The starting design was a nanobody modelled against a calcium-binding protein from Gammaproteobacteria, with all three CDR loops touching the target.

Target: MSSSKNAEIEERIYNDIVVDCYDELERSTGWHCYLDDRLAFPFEAECCQELTVSPLKMKERVVVTGMADQDYCEATMQVQIKWLDRTLAVPLVQLEASSDDVDEETVEAIGDWHYWVEQGYHF

Starting nanobody: QVQLVESGGGLVQAGGSLRLSCAASGIILRENINAWYRQDPGKQRALVARIRGPDRTEYDDSVKGRFTISRDNAKNTVHLQMNSLKPEDTAVYYCNALDLYWHTHYWGQGTQVTVSS

This is the structural model for those sequences.
């Protein structure tokens, strides 16, 4: 099993993303800033996880246009998407980038967030 | 209120098989990461197998090829098929769900698996 940690991702998290963060707000702000900087908006993504809080279904493609406001990211990181000519916020954890057209830094940052959630880390 | 209830544990001879089941209420298992952990006396719980979405599975190296995790979305249950059991597989097995929105773990009560030689 890979309960073992990924050393490269762990270093990026604790040296770059949540460095010098001592409470939930600082950690969520650290993540929000990191993702806002590293994700090359807009990019195409695909739903990989259905969640009751979101209308997206498996395999639906959306265009991710930005981070949601920090106020919407207190529990988990959320992104803005264009959906049916409307903008809404959905959890980033339910999306994967389309690797064909999305740059490597965006794919890496999305993967960093998935890693955080999959480890059961919290802010 | 979230509840996870394991069943299917027991005593079995080496080389035998068991199927563990975990019934969930208060959560939708396909919206979580689902897992089986084991606990040996005096040790922390260790991951045995996990499943996310329809087809992403991971296994501890010691059980690869012998154990299979699966989920029945209609019944909201997760299972661990344990084949070719060895005495070393003896442990308490726990069902786990990890909520992807709140980042919280939910645990069952555990079920004992004992493999005699």
């Amino acid at each position: 099993m890979s309960s073992s940690k990924n050393a490269e991702i762990e270093e990026r998290i604790y040296n770059d993303i949540v460095v010098d963060c001592y409470d939930e707000l600082e950690r969520s702000t650290g993540w929000h800033c990191y993702l806002d900087d590293r994700l090359a908006f807009p990019f195409e993504a695909e739903c990989c996880q259905e969640l009751t809080v979101s209308p997206l279904k498996m395999k639906e493609r959306v265009v991710v246009t930005g981070m949601a406001d920090q106020d919407y990211c207190e529990a988990t990181m959320q992104v803005q998407i264009k959906w049916l000519d409307r903008t809404l916020a959905v959890p980033l954890v339910q999306l994967e980038a389309s690797s064909d057209d999305v740059d490597e830094e965006t794919v890496e940052a999305i993967g960093d967030w998935h890693y955080w959630v999959e480890q059961g880390y919290h802010f | 209120q979230v509840q996870l209830v394991e069943s299917g544990g027991g005593l079995v001879q080496a080389g035998g098989s068991l199927r563990l089941s975990c019934a969930a209420s208060g959560i939708i298992l396909r919206e979580n990461i689902n897992a089986w952990y084991r606990q040996d006396p005096g040790k922390q719980r260790a991951l045995v197998a996990r499943i996310r979405g329809p087809d992403r599975t991971e296994y501890d190296d010691s059980v690869k090829g012998r154990f299979t995790i699966s989920r029945d979305n209609a019944k909201n249950t997760v299972h661990l098929q344990m084949n070719s059991l060895k005495p070393e597989d003896t442990a308490v097995y726990y069902c786990n769900a990890l909520d992807l929105y709140w980042h919280t773990h939910y645990w069952g009560q555990g079920t004992q698996v004992t493999v005699s030689s």

Residues are numbered sequentially along each chain, not by an antibody scheme. CDR1 lay along the target's loop from Gln49 to Thr52, and CDR2 reached Glu118 with two arginines. CDR3 covered Ala75 and Thr76 and met the helix carrying Trp113 and Val117. All structures and outcomes here were computed, and none was tested at the bench.

## Trial 1: positions 30 and 53

Proline went in place of Arg30, whose backbone hydrogen-bonded to the target's Gln49, and asparagine in place of Gly53, which grazed the same residue. The prediction was essentially unchanged. Pro30 kept the backbone bond, suggesting that it needed no particular side chain, while Asn53 found no steady partner.

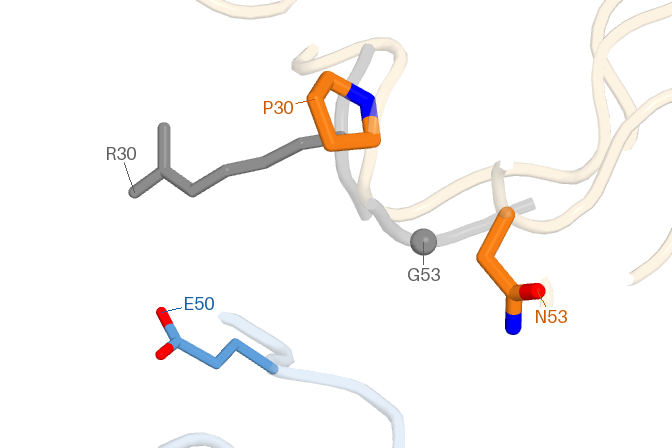
Proline in place of Arg30 and asparagine in place of Gly53, with target Glu50; old side chains are gray, new ones orange and target residues blue. Throughout, dashed lines are the polar contacts of just the one model drawn; the text counts only contacts that most of the models share.

## Trial 2: position 54

In CDR2, valine was tried in place of Pro54, which rested on the target's Met58. The design ranked about level. Valine only brushed Met58, so that packing probably mattered little.

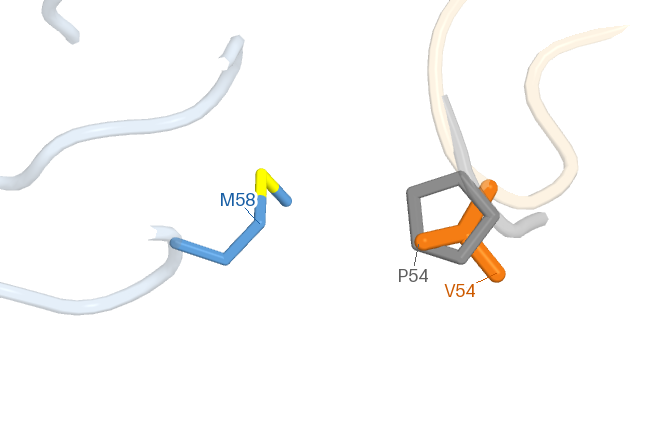
Valine in place of Pro54, with target Met58.

## Trial 3: positions 56 and 103

This trial put tyrosine in place of Arg56, a salt-bridge partner of the target's Glu118, and proline in place of His103. The histidine hydrogen-bonded to Thr76 and the Tyr121 backbone and lay against Trp113 and Val117. The pair came out far behind in the prediction. Tyr56 found new partners, including Glu46 and Met58, but Pro103 traded all the histidine's contacts for a backbone bond to His122. Neither substitution could be blamed separately.

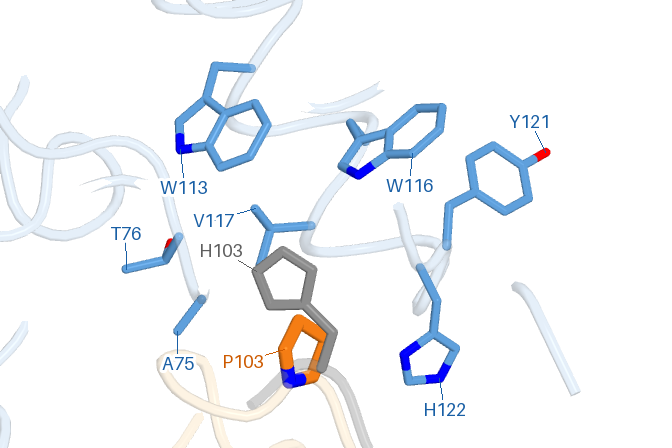
Proline in place of His103, with target Thr76, Trp113, Val117 and His122.

## Trial 4: position 103

Phenylalanine in place of His103 changed the ring that both packed and hydrogen-bonded here. This was expected to reduce affinity sharply. Phe103 lay against the target's Trp113, Val117 and His122 but made neither hydrogen bond. A bulky nonpolar ring may have left nearby polar groups covered and unpaired.

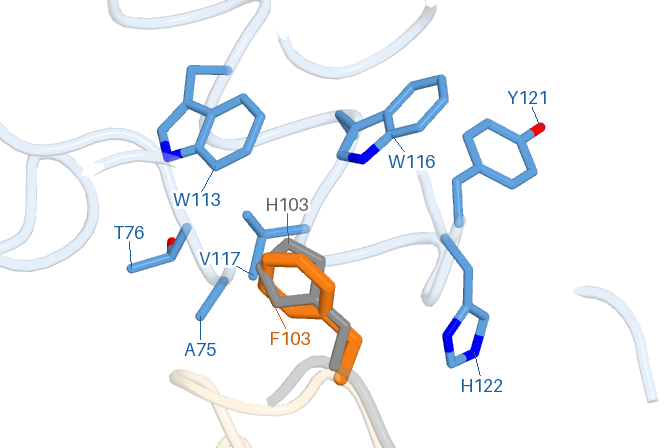
Phenylalanine in place of His103, with target Thr76, Trp113, Val117 and His122.

## Trial 5: positions 30 and 103

Serine in place of Arg30, the backbone partner of Gln49, came with glycine in place of His103, removing the ring beside Thr76 and Trp113. The ranking hardly moved. Ser30 kept its bond, and Gly103 bonded through its backbone to the target's His122. Perhaps an empty site was easier to accommodate than an ill-fitting side chain, though serine may have masked a cost.

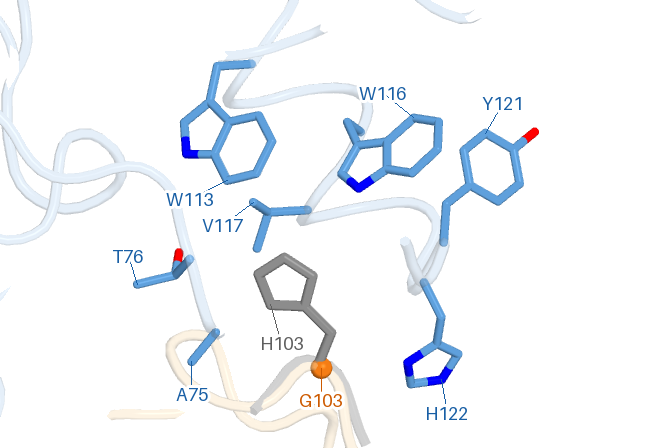
Glycine in place of His103, with target Thr76, Trp113 and His122.

## Trial 6: positions 31 and 50

Aspartate went in place of Glu31, which packed against the target's Leu51 and Thr52 and hydrogen-bonded to the latter. Lysine went in place of Arg50, which scarcely reached Glu118. The design ranked higher, and both substitutions were carried forward. Asp31 preserved the glutamate's contacts, Lys50 formed a salt bridge with Glu118, and the binder's Arg30 gained one with Glu50. The added charge pairing plausibly helped, but neither substitution was tested alone.

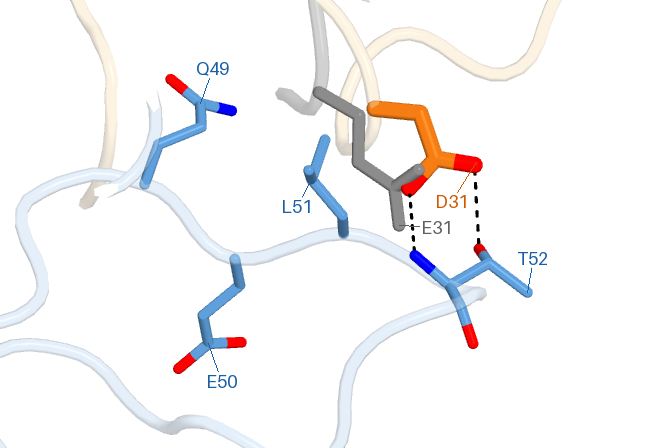
Aspartate in place of Glu31, with target Gln49 through Thr52.

## Trial 7: positions 53 and 101

Proline was introduced in place of both Gly53, now without a steady contact, and Tyr101, which covered the target's Ala75 and Thr76. The result ranked far below the best design so far. No reliable binding pose emerged, so its contacts could not be read. Losing the aromatic ring or constraining either loop could have been responsible.

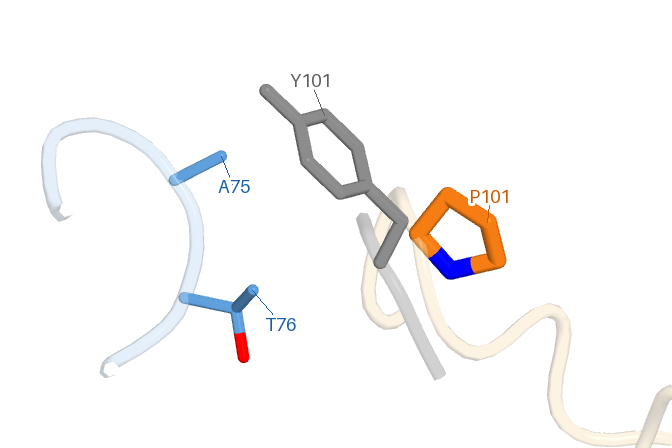
Proline in place of Tyr101, laid onto the earlier design's pose, with target Ala75 and Thr76.

## Trial 8: position 33

In CDR1, methionine was tried in place of Ile33, which leaned on the target's Glu118. It was expected to enhance affinity and was kept. Met33 touched the same residue, while the binder's Leu98 gained packing on Gly120 and Leu100 lost it on Val93. The unbranched, flexible chain may have fitted more comfortably, though the contacts gave no clear explanation.

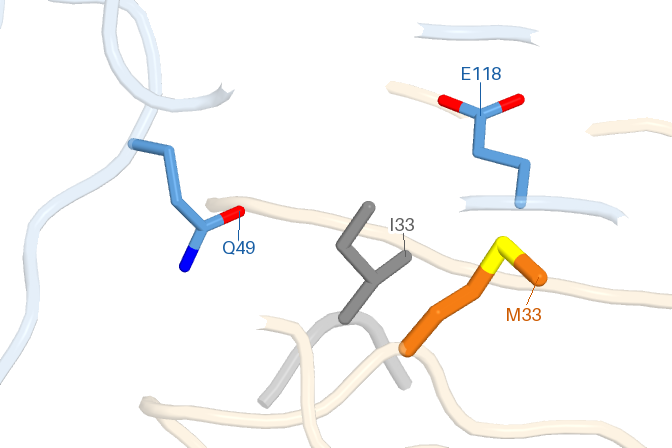
Methionine in place of Ile33, with target Gln49 and Glu118.

## Trial 9: positions 28 and 54

Proline went in place of Ile28, which grazed the target's Thr52, and glutamate in place of Pro54, which rested on Met58. The prediction stayed about even. Pro28 still grazed Thr52, and Glu54 only skimmed Met58 and Lys59, as would fit two peripheral positions.

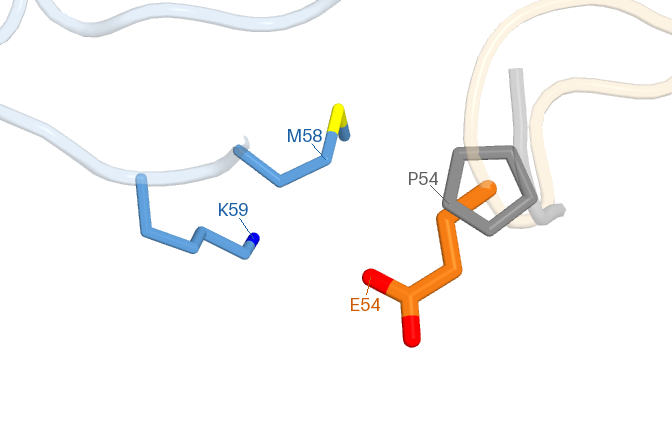
Glutamate in place of Pro54, with target Met58 and Lys59.

## Trial 10: position 34

Methionine in place of Asn34 changed a residue with no steady target contact. Predicted affinity held level. Methionine found no partner either.

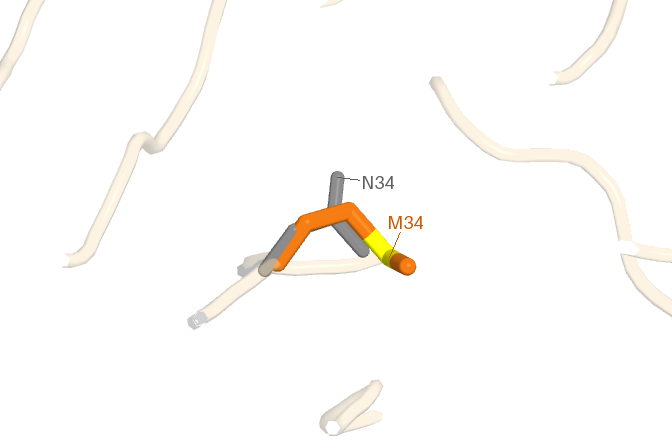
Methionine in place of Asn34, with no target residue near enough to draw.

## Trial 11: position 100

Glycine in place of Leu100 removed a CDR3 side chain lying against the target's Gln49 and Val117. The design ranked much as before. Gly100 made only glancing contacts and the binder's Arg52 lost its bond to Gln49, but Asn32 and Met33 took up contact with that residue, possibly compensating.

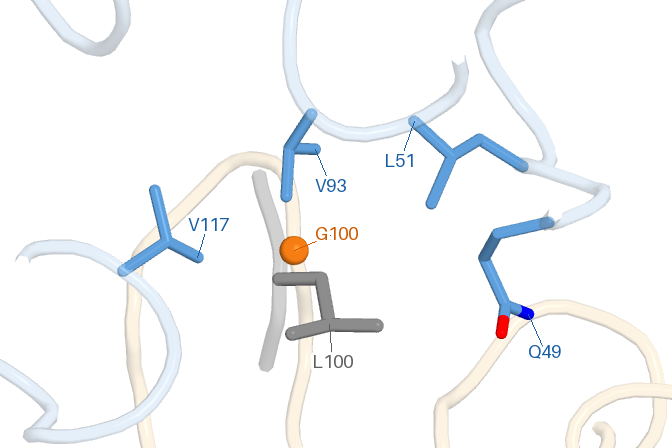
Glycine in place of Leu100, with target Gln49, Leu51, Val93 and Val117.

## Trial 12: position 58

Serine was tried in place of Glu58, which by now had no steady partner. It made little difference to the prediction. Ser58 likewise left the target's nearby N-terminus unengaged.

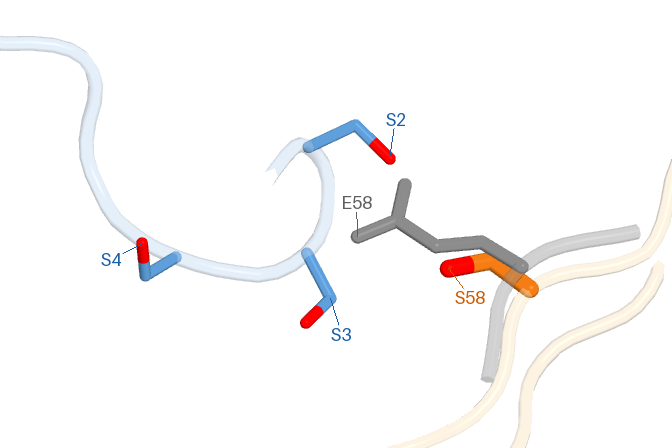
Serine in place of Glu58, with target Ser2, Ser3 and Ser4.

## Trial 13: position 52

Glutamine went in place of Arg52, which salt-bridged to the target's Glu118 and hydrogen-bonded to Gln49, His114 and the Val93 backbone. The design came out behind in the prediction. Gln52 only brushed Gln49 and Glu118, apparently lacking the reach and charge to hold that network together.

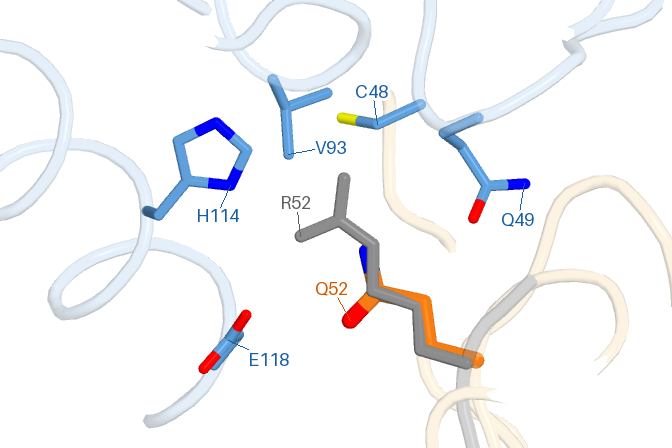
Glutamine in place of Arg52, with target Gln49, Val93, His114 and Glu118.

## Trial 14: position 100

Tyrosine in place of Leu100 brought a larger side chain to the contact with Gln49 and Val117. This ranked much lower. Tyr100 touched both, plus the target's Val93, while the binder's Arg52 lost hold of Gln49. Since glycine had also cost that hydrogen bond without penalty, crowding by the ring seemed the likelier cause.

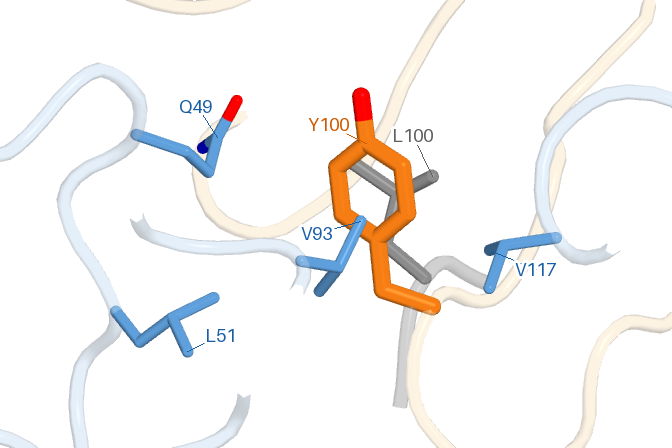
Tyrosine in place of Leu100, with target Gln49, Leu51, Val93 and Val117.

## Trial 15: positions 56 and 98

Threonine went in place of Arg56, by then paired with the target's Glu96, and tyrosine in place of Leu98, which lay on Glu118 and Gly120. Together they came out ahead in the prediction and were retained. Thr56 made no steady contact, whereas Tyr98 spread over Val117, Gly120 and Tyr121 and hydrogen-bonded to the Tyr121 backbone. The binder's Lys50 also gained a bond to the Glu118 backbone. Tyrosine's broad ring and polar tip probably suited this surface, although its contribution was not isolated.

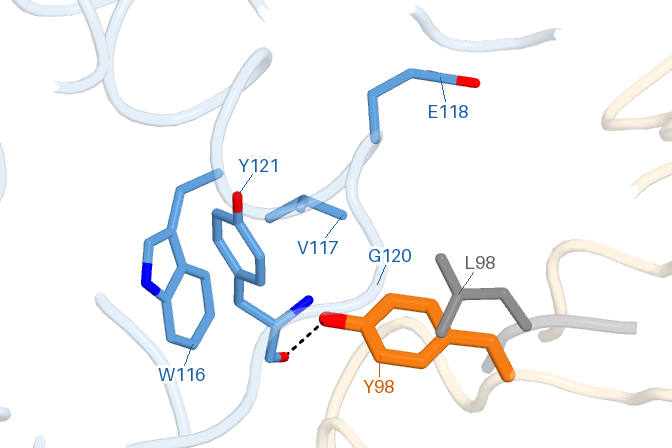
Tyrosine in place of Leu98, with target Val117, Glu118, Gly120 and Tyr121.

## Trial 16: position 59

Arginine was tried in place of Tyr59, a CDR2 residue with no steady contact. The result ranked alongside the best design so far. Arg59 also stayed clear of the target.

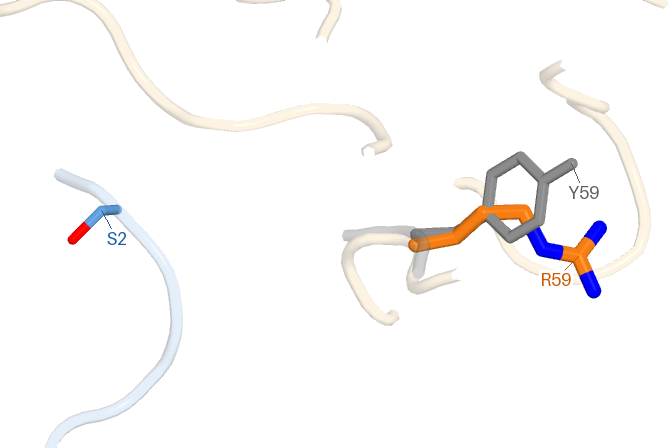
Arginine in place of Tyr59, with target Ser2.

## Trial 17: position 103

Proline went in place of His103, this time alone. The histidine now hydrogen-bonded to the target's Thr76 and nestled against Trp113, Trp116 and His122. A large drop in affinity was predicted. Pro103 touched only Ala75, and the binder's Tyr98 lost its packing on Val117 and Tyr121. Given that glycine had been tolerated, proline probably distorted CDR3 as well as removing contacts.

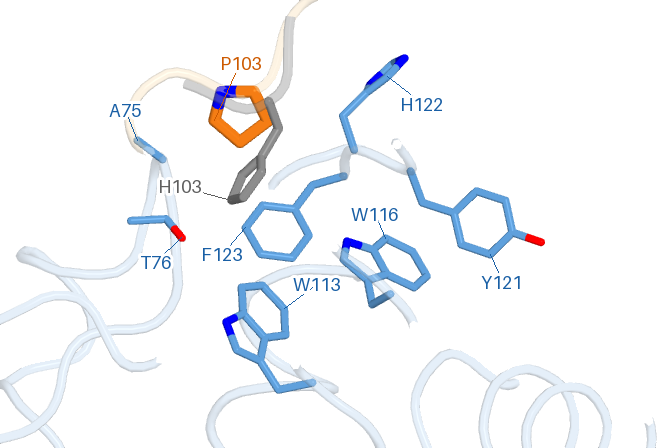
Proline in place of His103, with target Ala75, Thr76, Trp113, Trp116 and His122.

## The resulting design

The best design overall came from trial 15 and carried Asp31, Met33, Lys50, Thr56 and Tyr98. It ranked far above the start, with a confidently predicted interface.

Final nanobody: QVQLVESGGGLVQAGGSLRLSCAASGIILRDNMNAWYRQDPGKQRALVAKIRGPDTTEYDDSVKGRFTISRDNAKNTVHLQMNSLKPEDTAVYYCNAYDLYWHTHYWGQGTQVTVSS

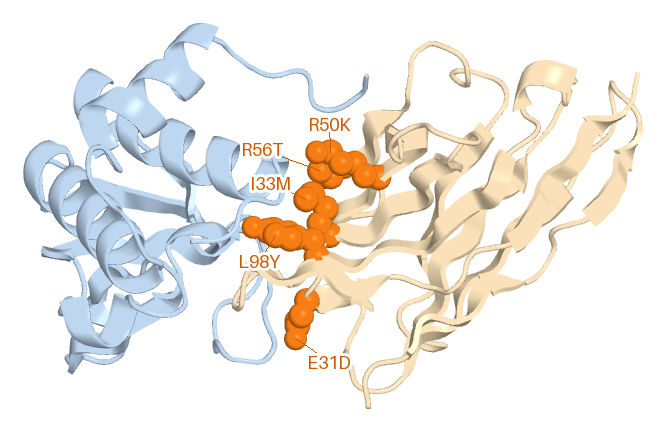
The final complex, with the target pale blue, the binder pale orange and side chains that differ from the start as orange spheres.

The predictions favored positive charge around the target's Glu118, supplied by the binder's Lys50 and Arg52, with flexible Met33 packed alongside. They favored a design with Asp31 hydrogen-bonded to Thr52 and Tyr98 spread across Val117, Gly120 and Tyr121, though each arrived with a second substitution. Position 103 was well served by histidine, which could both bond to Thr76 and pack against the tryptophans, while Tyr101 covered Ala75 and Thr76.

Binder positions 28, 30, 34, 54, 58 and 59 tolerated the changes tried. The predictions argued against glutamine at 52, a bulky ring at 100, phenylalanine or proline at 103, and prolines at 53 and 101 together.